Designing a minibinder against tetrahydrodipicolinate N-acetyltransferase

A surface that mixes aromatic rings with charged side chains asks a binder to cover nonpolar area without depriving polar groups of water or partners. This was the problem posed by a site of strands and loops on tetrahydrodipicolinate N-acetyltransferase from Micrococcales.

Target sequence: MARRRGRVEFENDLGEVVQYLPHTNGGGLVSPKARVAEETMLESGAYVEAGAQIGPGSKIGRGSWIDSSAVVGRNVRIGSNVHIGAGSRVEDGARIEANVKLGENSTVHARARVLEDVRLPGGSTIAPASIIRNTPREARTAGTAA

Starting binder, a helical protein of 74 residues: MKELMKLIKMLKKEIENFSLEELEIVKKIAEKLKKEVLEEYGEQQSQDFHQLNYMFFKFIDKIDKLEEKKEKEQ

This is the structural model for those sequences.
């Protein structure tokens, strides 16, 4: 099965070759240093970077990027074209709709829902079972104030 | 697709000098183009598609960081 699907390689911004393995459920690409539960759906064009983990029962939509060391829990639904920033956590049962960007080192707590097109700055914390409908403005500075 | 890759490579250096307004315009265009590329080519799983999709994510991420930096300078 995966035997005929060798590693997929492409060049990063530094000119270095990065390698991925096709995930058997959905065909998305997984770093050899990532861990993705076998039964989790990882749709085509999705990427899971080194150190990232994705628990069972989850679904990662087409073209989404699960960045380095991000942790996605069980039964999480991530739509298409989503970027889960490095080191971020998306806890069990959370739903992140299409085109969302979750900044680095953020936490989306259990069963929270982030609606389509929302962009969350780094260091964001989204309360359990809450619904985030709109991108925060600069006045909402949690996580982006240096 | 290779033409978009060339455009992204060229713009990476140029956007460092863009204003916040210009960065927002370019980001909206890049996000729209990325969605169109995913819709048109996402099922093909070609190496060019994967490379381009990765380049778009990195480009948009760079724009976000540049915006953050410029906002701190104000």
């Amino acid at each position: 099965m995966a035997r005929r699907r060798g590693r997929v390689e492409f060049e990063n911004d530094l000119g270095e070759v990065v390698q991925y393995l096709p995930h058997t459920n959905g065909g998305g690409l997984v770093s050899p240093k990532a861990r993705v539960a076998e039964e989790t759906m990882l749709e085509s064009g999705a990427y899971v970077e080194a150190g990232a983990q994705i628990g069972p029962g989850s679904k990662i939509g087409r073209g989404s990027w699960i960045d380095s060391s991000a942790v996605v829990g069980r039964n999480v639904r991530i739509g298409s074209n989503v970027h889960i920033g490095a080191g971020s956590r998306v806890e069990d049962g959370a739903r992140i709709e299409a085109n969302v960007k979750l900044g680095e080192n953020s936490t989306v707590h259990a069963r929270a829902r982030v609606l389509e097109d929302v962009r969350l700055p780094g260091g964001s914390t989204i309360a359990p079972a809450s619904i985030i409908r709109n991108t925060p403005r600069e006045a909402r500075t949690a996580g982006t104030a240096a | 697709m290779k033409e978009l890759m060339k455009l992204i490579k060229m713009l990476k250096k140029e956007i460092e000098n863009f204003s916040l307004e210009e960065l927002e315009i370019v980001k909206k265009i890049a996000e729209k183009l990325k969605k169109e590329v995913l819709e048109e080519y996402g099922e093909q799983q070609s190496q060019d598609f994967h490379q381009l999709n990765y380049m778009f994510f990195k480009f948009i991420d760079k724009i976000d960081k540049l915006e953050e930096k410029k906002e701190k300078e104000q």

The binder's third helix lay across the target's Phe10, Leu29, Tyr47 and Trp65, while its second helix met the target's Arg62 and Asn81. All structures and binding effects described here were computed, and would need confirming by experiment.

1. The first candidate changed aspartate 61 to phenylalanine in the third helix, where the aspartate had formed a salt bridge with the target's Lys101. The mutation was predicted to be tolerated, without gain. The ring rested against the target's His83, perhaps trading one interaction for another of similar worth. The starting binder remained the best design so far.

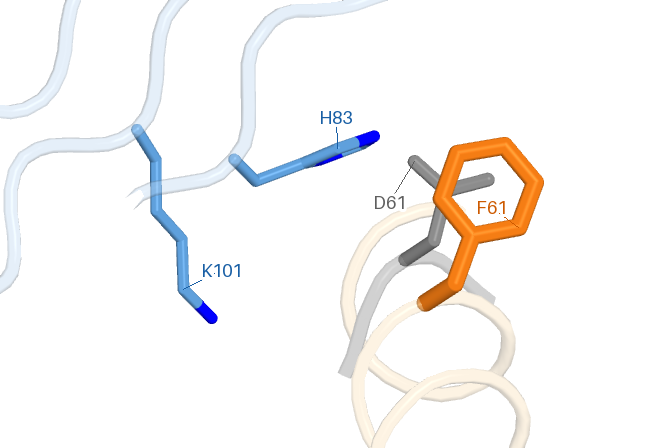
Aspartate 61 to phenylalanine, with the old side chain gray, the new one orange and the target's His83 and Lys101 blue. Throughout, dashed lines are the polar contacts of just the one model drawn; only those that persist from model to model count as bonds in the text.

2. Methionine 5 to isoleucine altered a first-helix residue with no lasting target contact. The predicted effect was neutral, and the mutation was dropped. Isoleucine did not engage the target either, which probably explained the result.

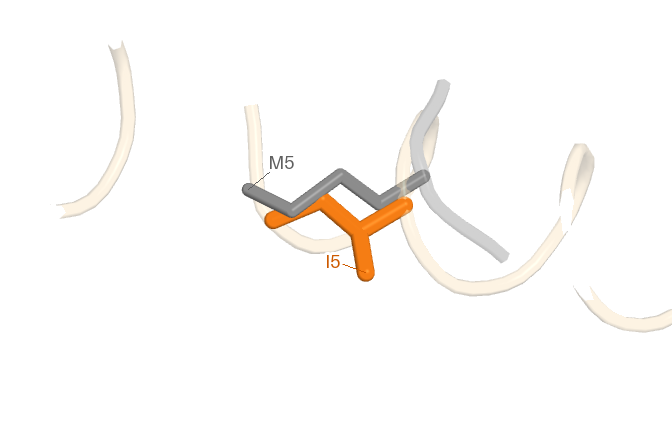
Methionine 5 to isoleucine, with no target residue near enough to draw.

3. This candidate combined methionine 55 to leucine, phenylalanine 57 to asparagine and aspartate 61 to phenylalanine. Met55 had lacked a steady partner, Phe57 had touched the target's Trp65, Val82 and His83, and Asp61 had paired with its Lys101. The set was predicted to be tolerated and was not kept. Asn57 hydrogen-bonded to the target's Tyr47 and touched Trp65, Phe61 covered the target's Trp65 and His83, and Leu55 stayed unengaged. The new ring may simply have taken over the work of the old one.

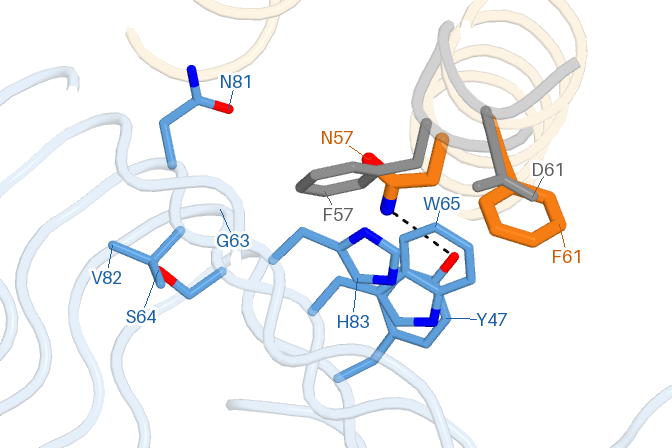
Phenylalanine 57 to asparagine and aspartate 61 to phenylalanine, near the target's Tyr47, Trp65 and His83.

4. Valine 26 to alanine shortened a second-helix side chain that had no regular contact with the target. Predicted binding was essentially unchanged, so valine stayed. Alanine also found no partner, suggesting little direct role in recognition.

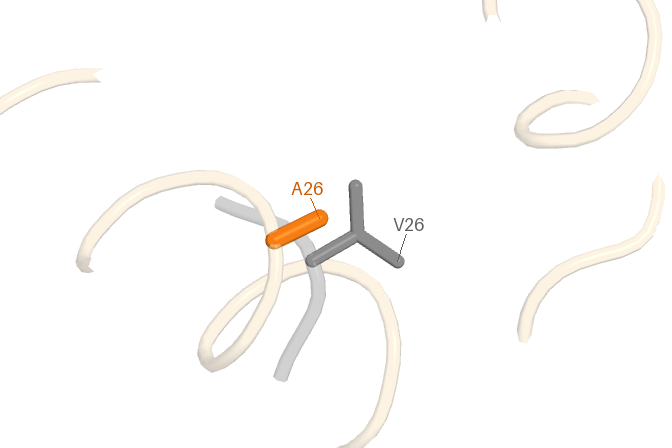
Valine 26 to alanine, with no target residue close enough to show.

5. Lysine 58 to tryptophan replaced a third-helix residue that had leaned on the target's Trp65. It was predicted to be tolerated and was set aside. The indole touched and hydrogen-bonded to the target's Asp13 instead, apparently an even exchange.

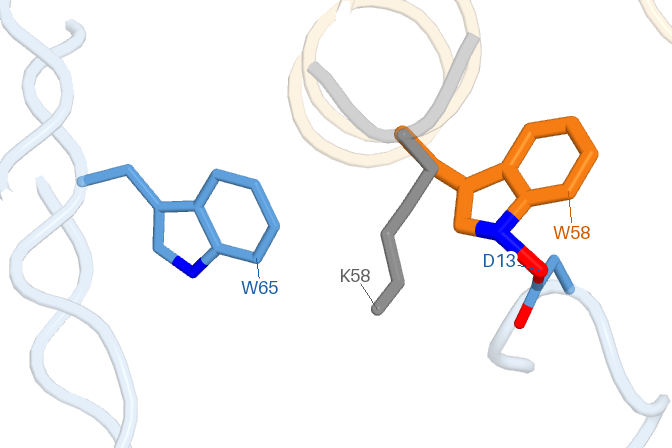
Lysine 58 to tryptophan, with the target's Asp13 and Trp65.

6. Glutamate 71 to lysine reversed a charge late in the third helix, close to the target's Glu138. The candidate was predicted to match the starting binder, which was retained. Lysine removed the pairing of like charges but made no persistent contact, so any repulsion had probably been weak.

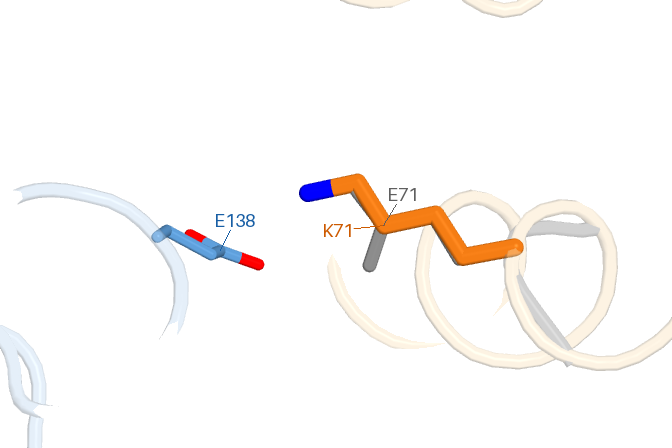
Glutamate 71 to lysine near the target's Glu138, with the old binder overlaid on the new pose.

7. Lysine 12 to methionine came with glutamine 45 to asparagine. Lys12, in the first helix, had formed a salt bridge with the target's Asp13, and Gln45, in the loop before the third helix, had touched its Ser44. Predicted to be tolerated, the pair went no further. Met12 lost the contact and Asn45 only grazed the target's Gly27, Leu29 and Ser44, suggesting that neither original interaction was essential.

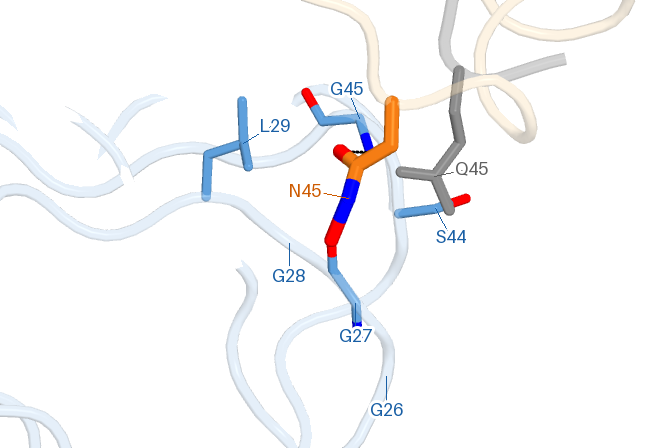
Glutamine 45 to asparagine, beside the target's Gly27, Leu29 and Ser44.

8. Glutamine 45 to histidine was paired with isoleucine 60 to leucine. The glutamine had met the target's Ser44, while the third-helix isoleucine had just brushed its Arg119. The prediction was neutral, and neither was adopted. His45 settled against the target's Gly27, Leu60 had no stable partner, and the binder's Phe57 lost touch with the target's His83. Gains and losses may have cancelled.

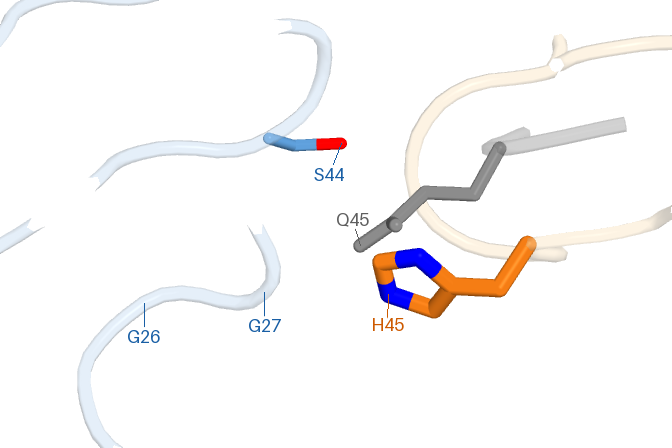
Glutamine 45 to histidine, with the target's Gly26, Gly27 and Ser44.

9. Histidine 50 to glutamate changed a third-helix residue that had nestled among the target's Phe10, Leu29 and Tyr47, hydrogen-bonding to the last. The mutation was predicted to be tolerated and was not carried forward. Glutamate preserved the hydrogen bonding and the contacts with Phe10 and Leu29, which may explain why one polar residue could stand in for another.

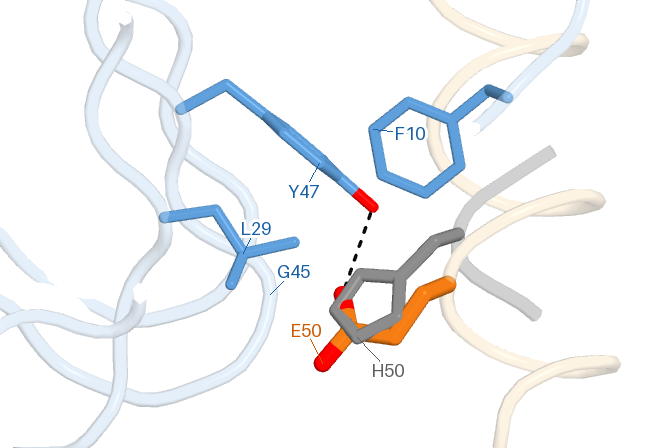
Histidine 50 to glutamate, among the target's Phe10, Leu29 and Tyr47.

10. Leucine 38 to phenylalanine accompanied aspartate 61 to glycine. The second-helix leucine had rested on the target's Arg62 and Asn81, and the aspartate had paired with its Lys101. Together they were predicted to be tolerated, leaving the starting binder in place. Phe38 lay against the target's Gly45, Arg62 and Gly63, while Gly61 made no lasting contact. Either the salt bridge mattered little or the new packing offset its loss.

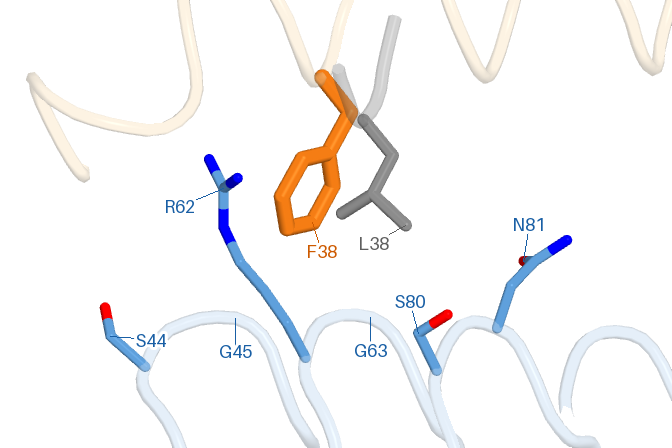
Leucine 38 to phenylalanine, near the target's Gly45, Arg62, Gly63 and Asn81.

11. Phenylalanine 57 to asparagine, lysine 58 to arginine and glutamate 71 to arginine were made together. Phe57 had covered the target's Trp65, Val82 and His83, Lys58 had touched its Trp65, and Glu71 had lain near its Glu138. The combination was predicted to be advantageous and became the best design so far. Asn57 and Arg58 both met the target's Trp65, Arg58 added a salt bridge to its Glu49, and Arg71 had no steady partner. Elsewhere, the binder's Tyr54 reached the target's Tyr47, and the binder's Asp61 left Lys101 for Trp65. The new salt bridge may have helped, but no mutation could be credited alone.

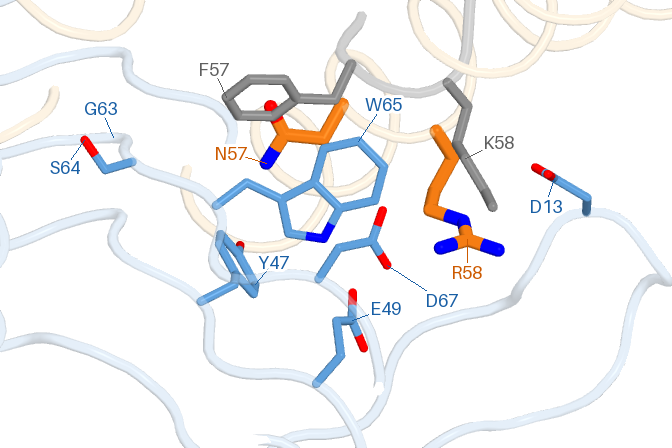
Phenylalanine 57 to asparagine and lysine 58 to arginine, with the target's Tyr47, Glu49 and Trp65.

12. On this new background, histidine 50 to phenylalanine was combined with asparagine 57 to alanine. The histidine had touched the target's Phe10 and Leu29, and the asparagine its Trp65. This pair was predicted to be advantageous, and both mutations were carried forward. Each new residue kept the same partners. A nonpolar ring plausibly suited Phe10 and Leu29 better, although this candidate did not separate the two effects.

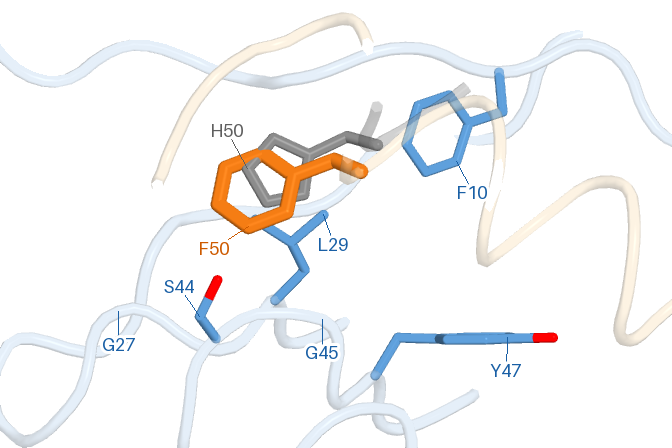
Histidine 50 to phenylalanine, among the target's Phe10, Leu29 and Tyr47.

13. Aspartate 61 to lysine reversed the charge of a residue now resting on the target's Trp65. The mutation was predicted to be damaging and was discarded. Lysine kept that contact and gained a salt bridge to the target's Asp67, so the contacts did not explain the loss.

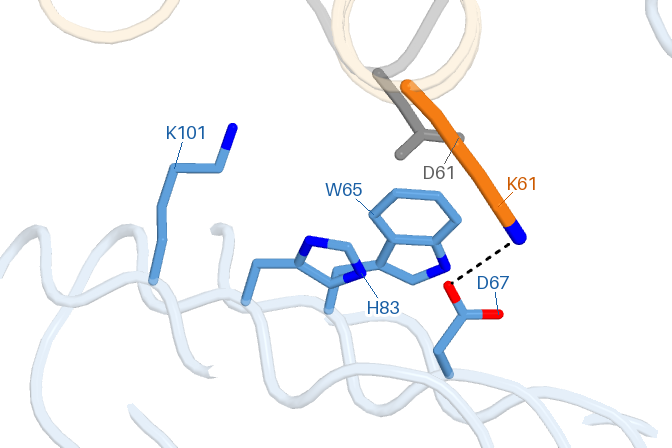
Aspartate 61 to lysine, with the target's Trp65, Asp67, His83 and Lys101.

14. Glutamine 45 to serine shortened a loop residue that by now only skimmed the target's Gly26 and Ser44. It was predicted to be tolerated, and glutamine was retained. Serine hydrogen-bonded to Ser44, but such a bond may offer little over one to water.

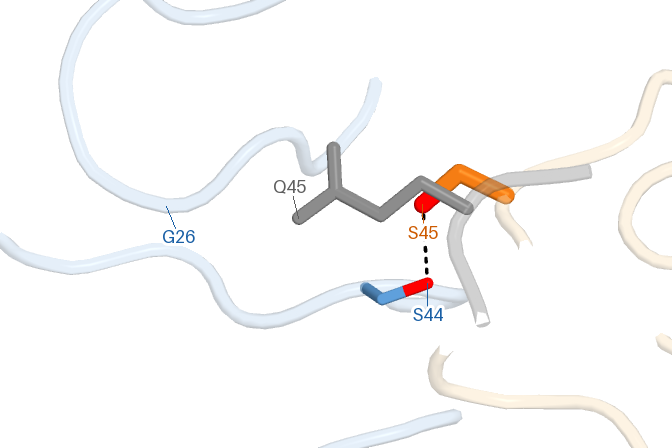
Glutamine 45 to serine, beside the target's Gly26 and Ser44.

15. Aspartate 61 to phenylalanine was tried again, with the aspartate now against the target's Trp65. Predicted to be advantageous, it entered the best design so far. The ring spanned the target's Trp65 and His83, although the second helix lost its contacts with the target's Asn81. Context probably explained the difference from candidate 1: there was no longer a Lys101 salt bridge to surrender, nor a binder Phe57 already covering this patch.

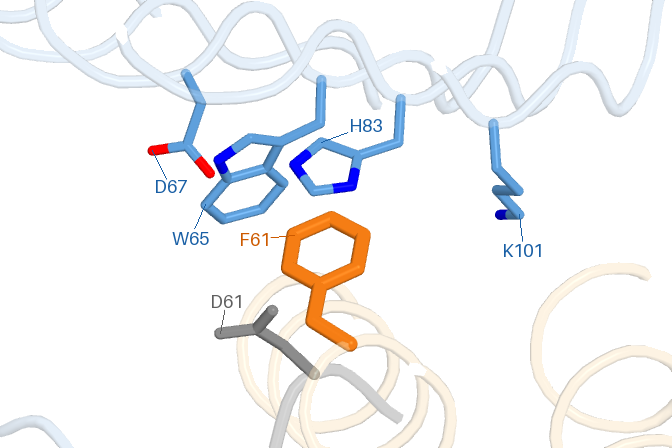
Aspartate 61 to phenylalanine, with the target's Trp65, Asp67, His83 and Lys101.

16. Alanine 57 to asparagine restored an amide where alanine had touched the target's Trp65. The mutation was predicted to be advantageous and was kept. Asparagine had the same partner, but hydrogen bonds appeared from the binder's Lys34 to the target's Asn81 and between the binder's Tyr54 backbone and the target's Tyr47. The benefit may therefore have come indirectly, through the seating of the helices.

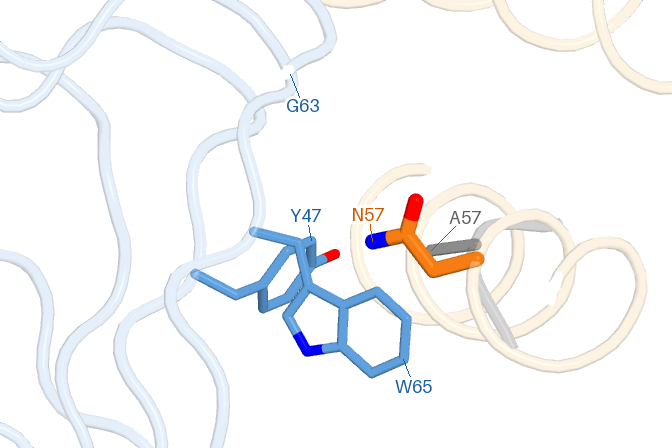
Alanine 57 to asparagine, near the target's Tyr47, Gly63 and Trp65.

17. The second helix received lysine 32 to arginine, glutamate 43 to lysine and glutamine 44 to glutamate. Only Glu43 had held a steady contact, a salt bridge with the target's Arg62. The set was predicted to be severely damaging and was rejected. Lys43 scarcely reached Arg62, the other two stayed unengaged, and the binder's Leu38 lost its backbone hydrogen bond to that arginine. The charge reversal at position 43 was the likeliest cause, though it was not tested alone.

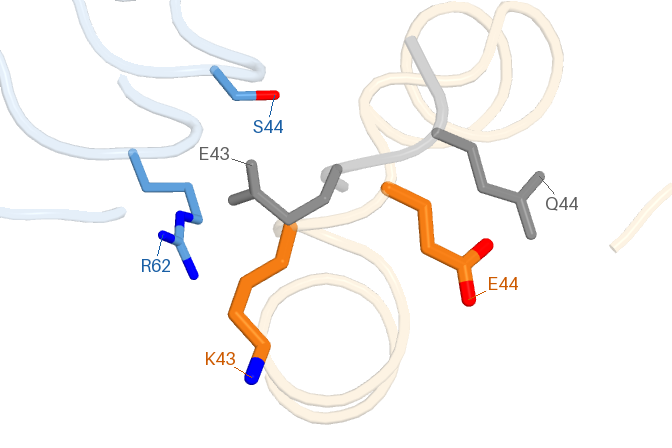
Glutamate 43 to lysine and glutamine 44 to glutamate, with the target's Ser44 and Arg62.

18. Phenylalanine 50 to histidine replaced a ring lying against the target's Val8 and Leu29. The predicted effect was strongly damaging, so phenylalanine stayed. Histidine touched the target's Phe10 and Leu29 and kept the backbone hydrogen bond to its Tyr47. Burying a polar ring among these nonpolar groups was probably costly, which also pointed to Phe50 as the source of the gain in candidate 12.

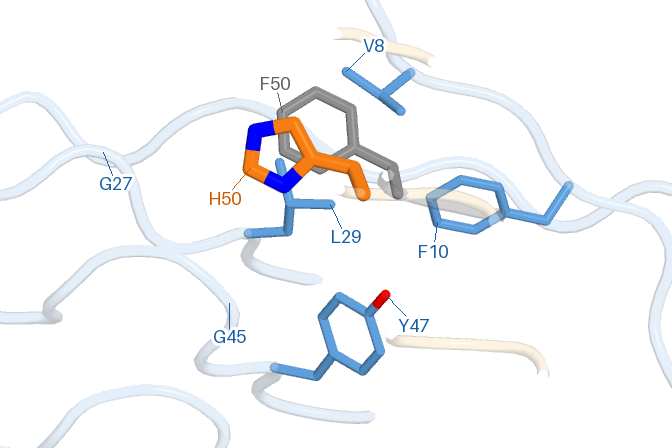
Phenylalanine 50 to histidine, among the target's Val8, Phe10, Leu29 and Tyr47.

The best design overall was candidate 16, predicted to bind far better than the starting binder. It carried Phe50, Asn57, Arg58, Phe61 and Arg71 in place of the original residues.

Final sequence: MKELMKLIKMLKKEIENFSLEELEIVKKIAEKLKKEVLEEYGEQQSQDFFQLNYMFNRFIFKIDKLEEKKRKEQ

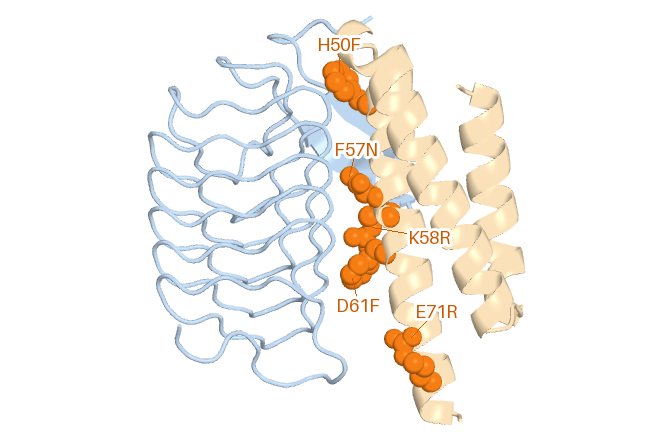
The final complex, with the target pale blue, the binder pale orange and side chains that differ from the start as orange spheres.

The predictions favored aromatic residues along the binder's third helix: Phe50 against the target's Val8 and Leu29, Tyr54 among its Phe10, Asn12, Tyr20 and Tyr47, and Phe61 across its Trp65 and His83. Tyr54 was never varied, and Phe61 helped only after its neighbors had changed. Asparagine was preferred to alanine at position 57. Arg58, introduced only in a group, finished against the target's Trp65 and paired with its Asp13. On the second helix, an acid at position 43 appeared to suit the target's Arg62, while Lys34 hydrogen-bonded to its Gly63 and Asn81.

The mutations tried at binder positions 5, 26 and 45 made little predicted difference. The predictions argued against histidine in place of phenylalanine at 50, lysine at 61, and the set of mutations that turned Glu43 into a positive charge beside the target's Arg62.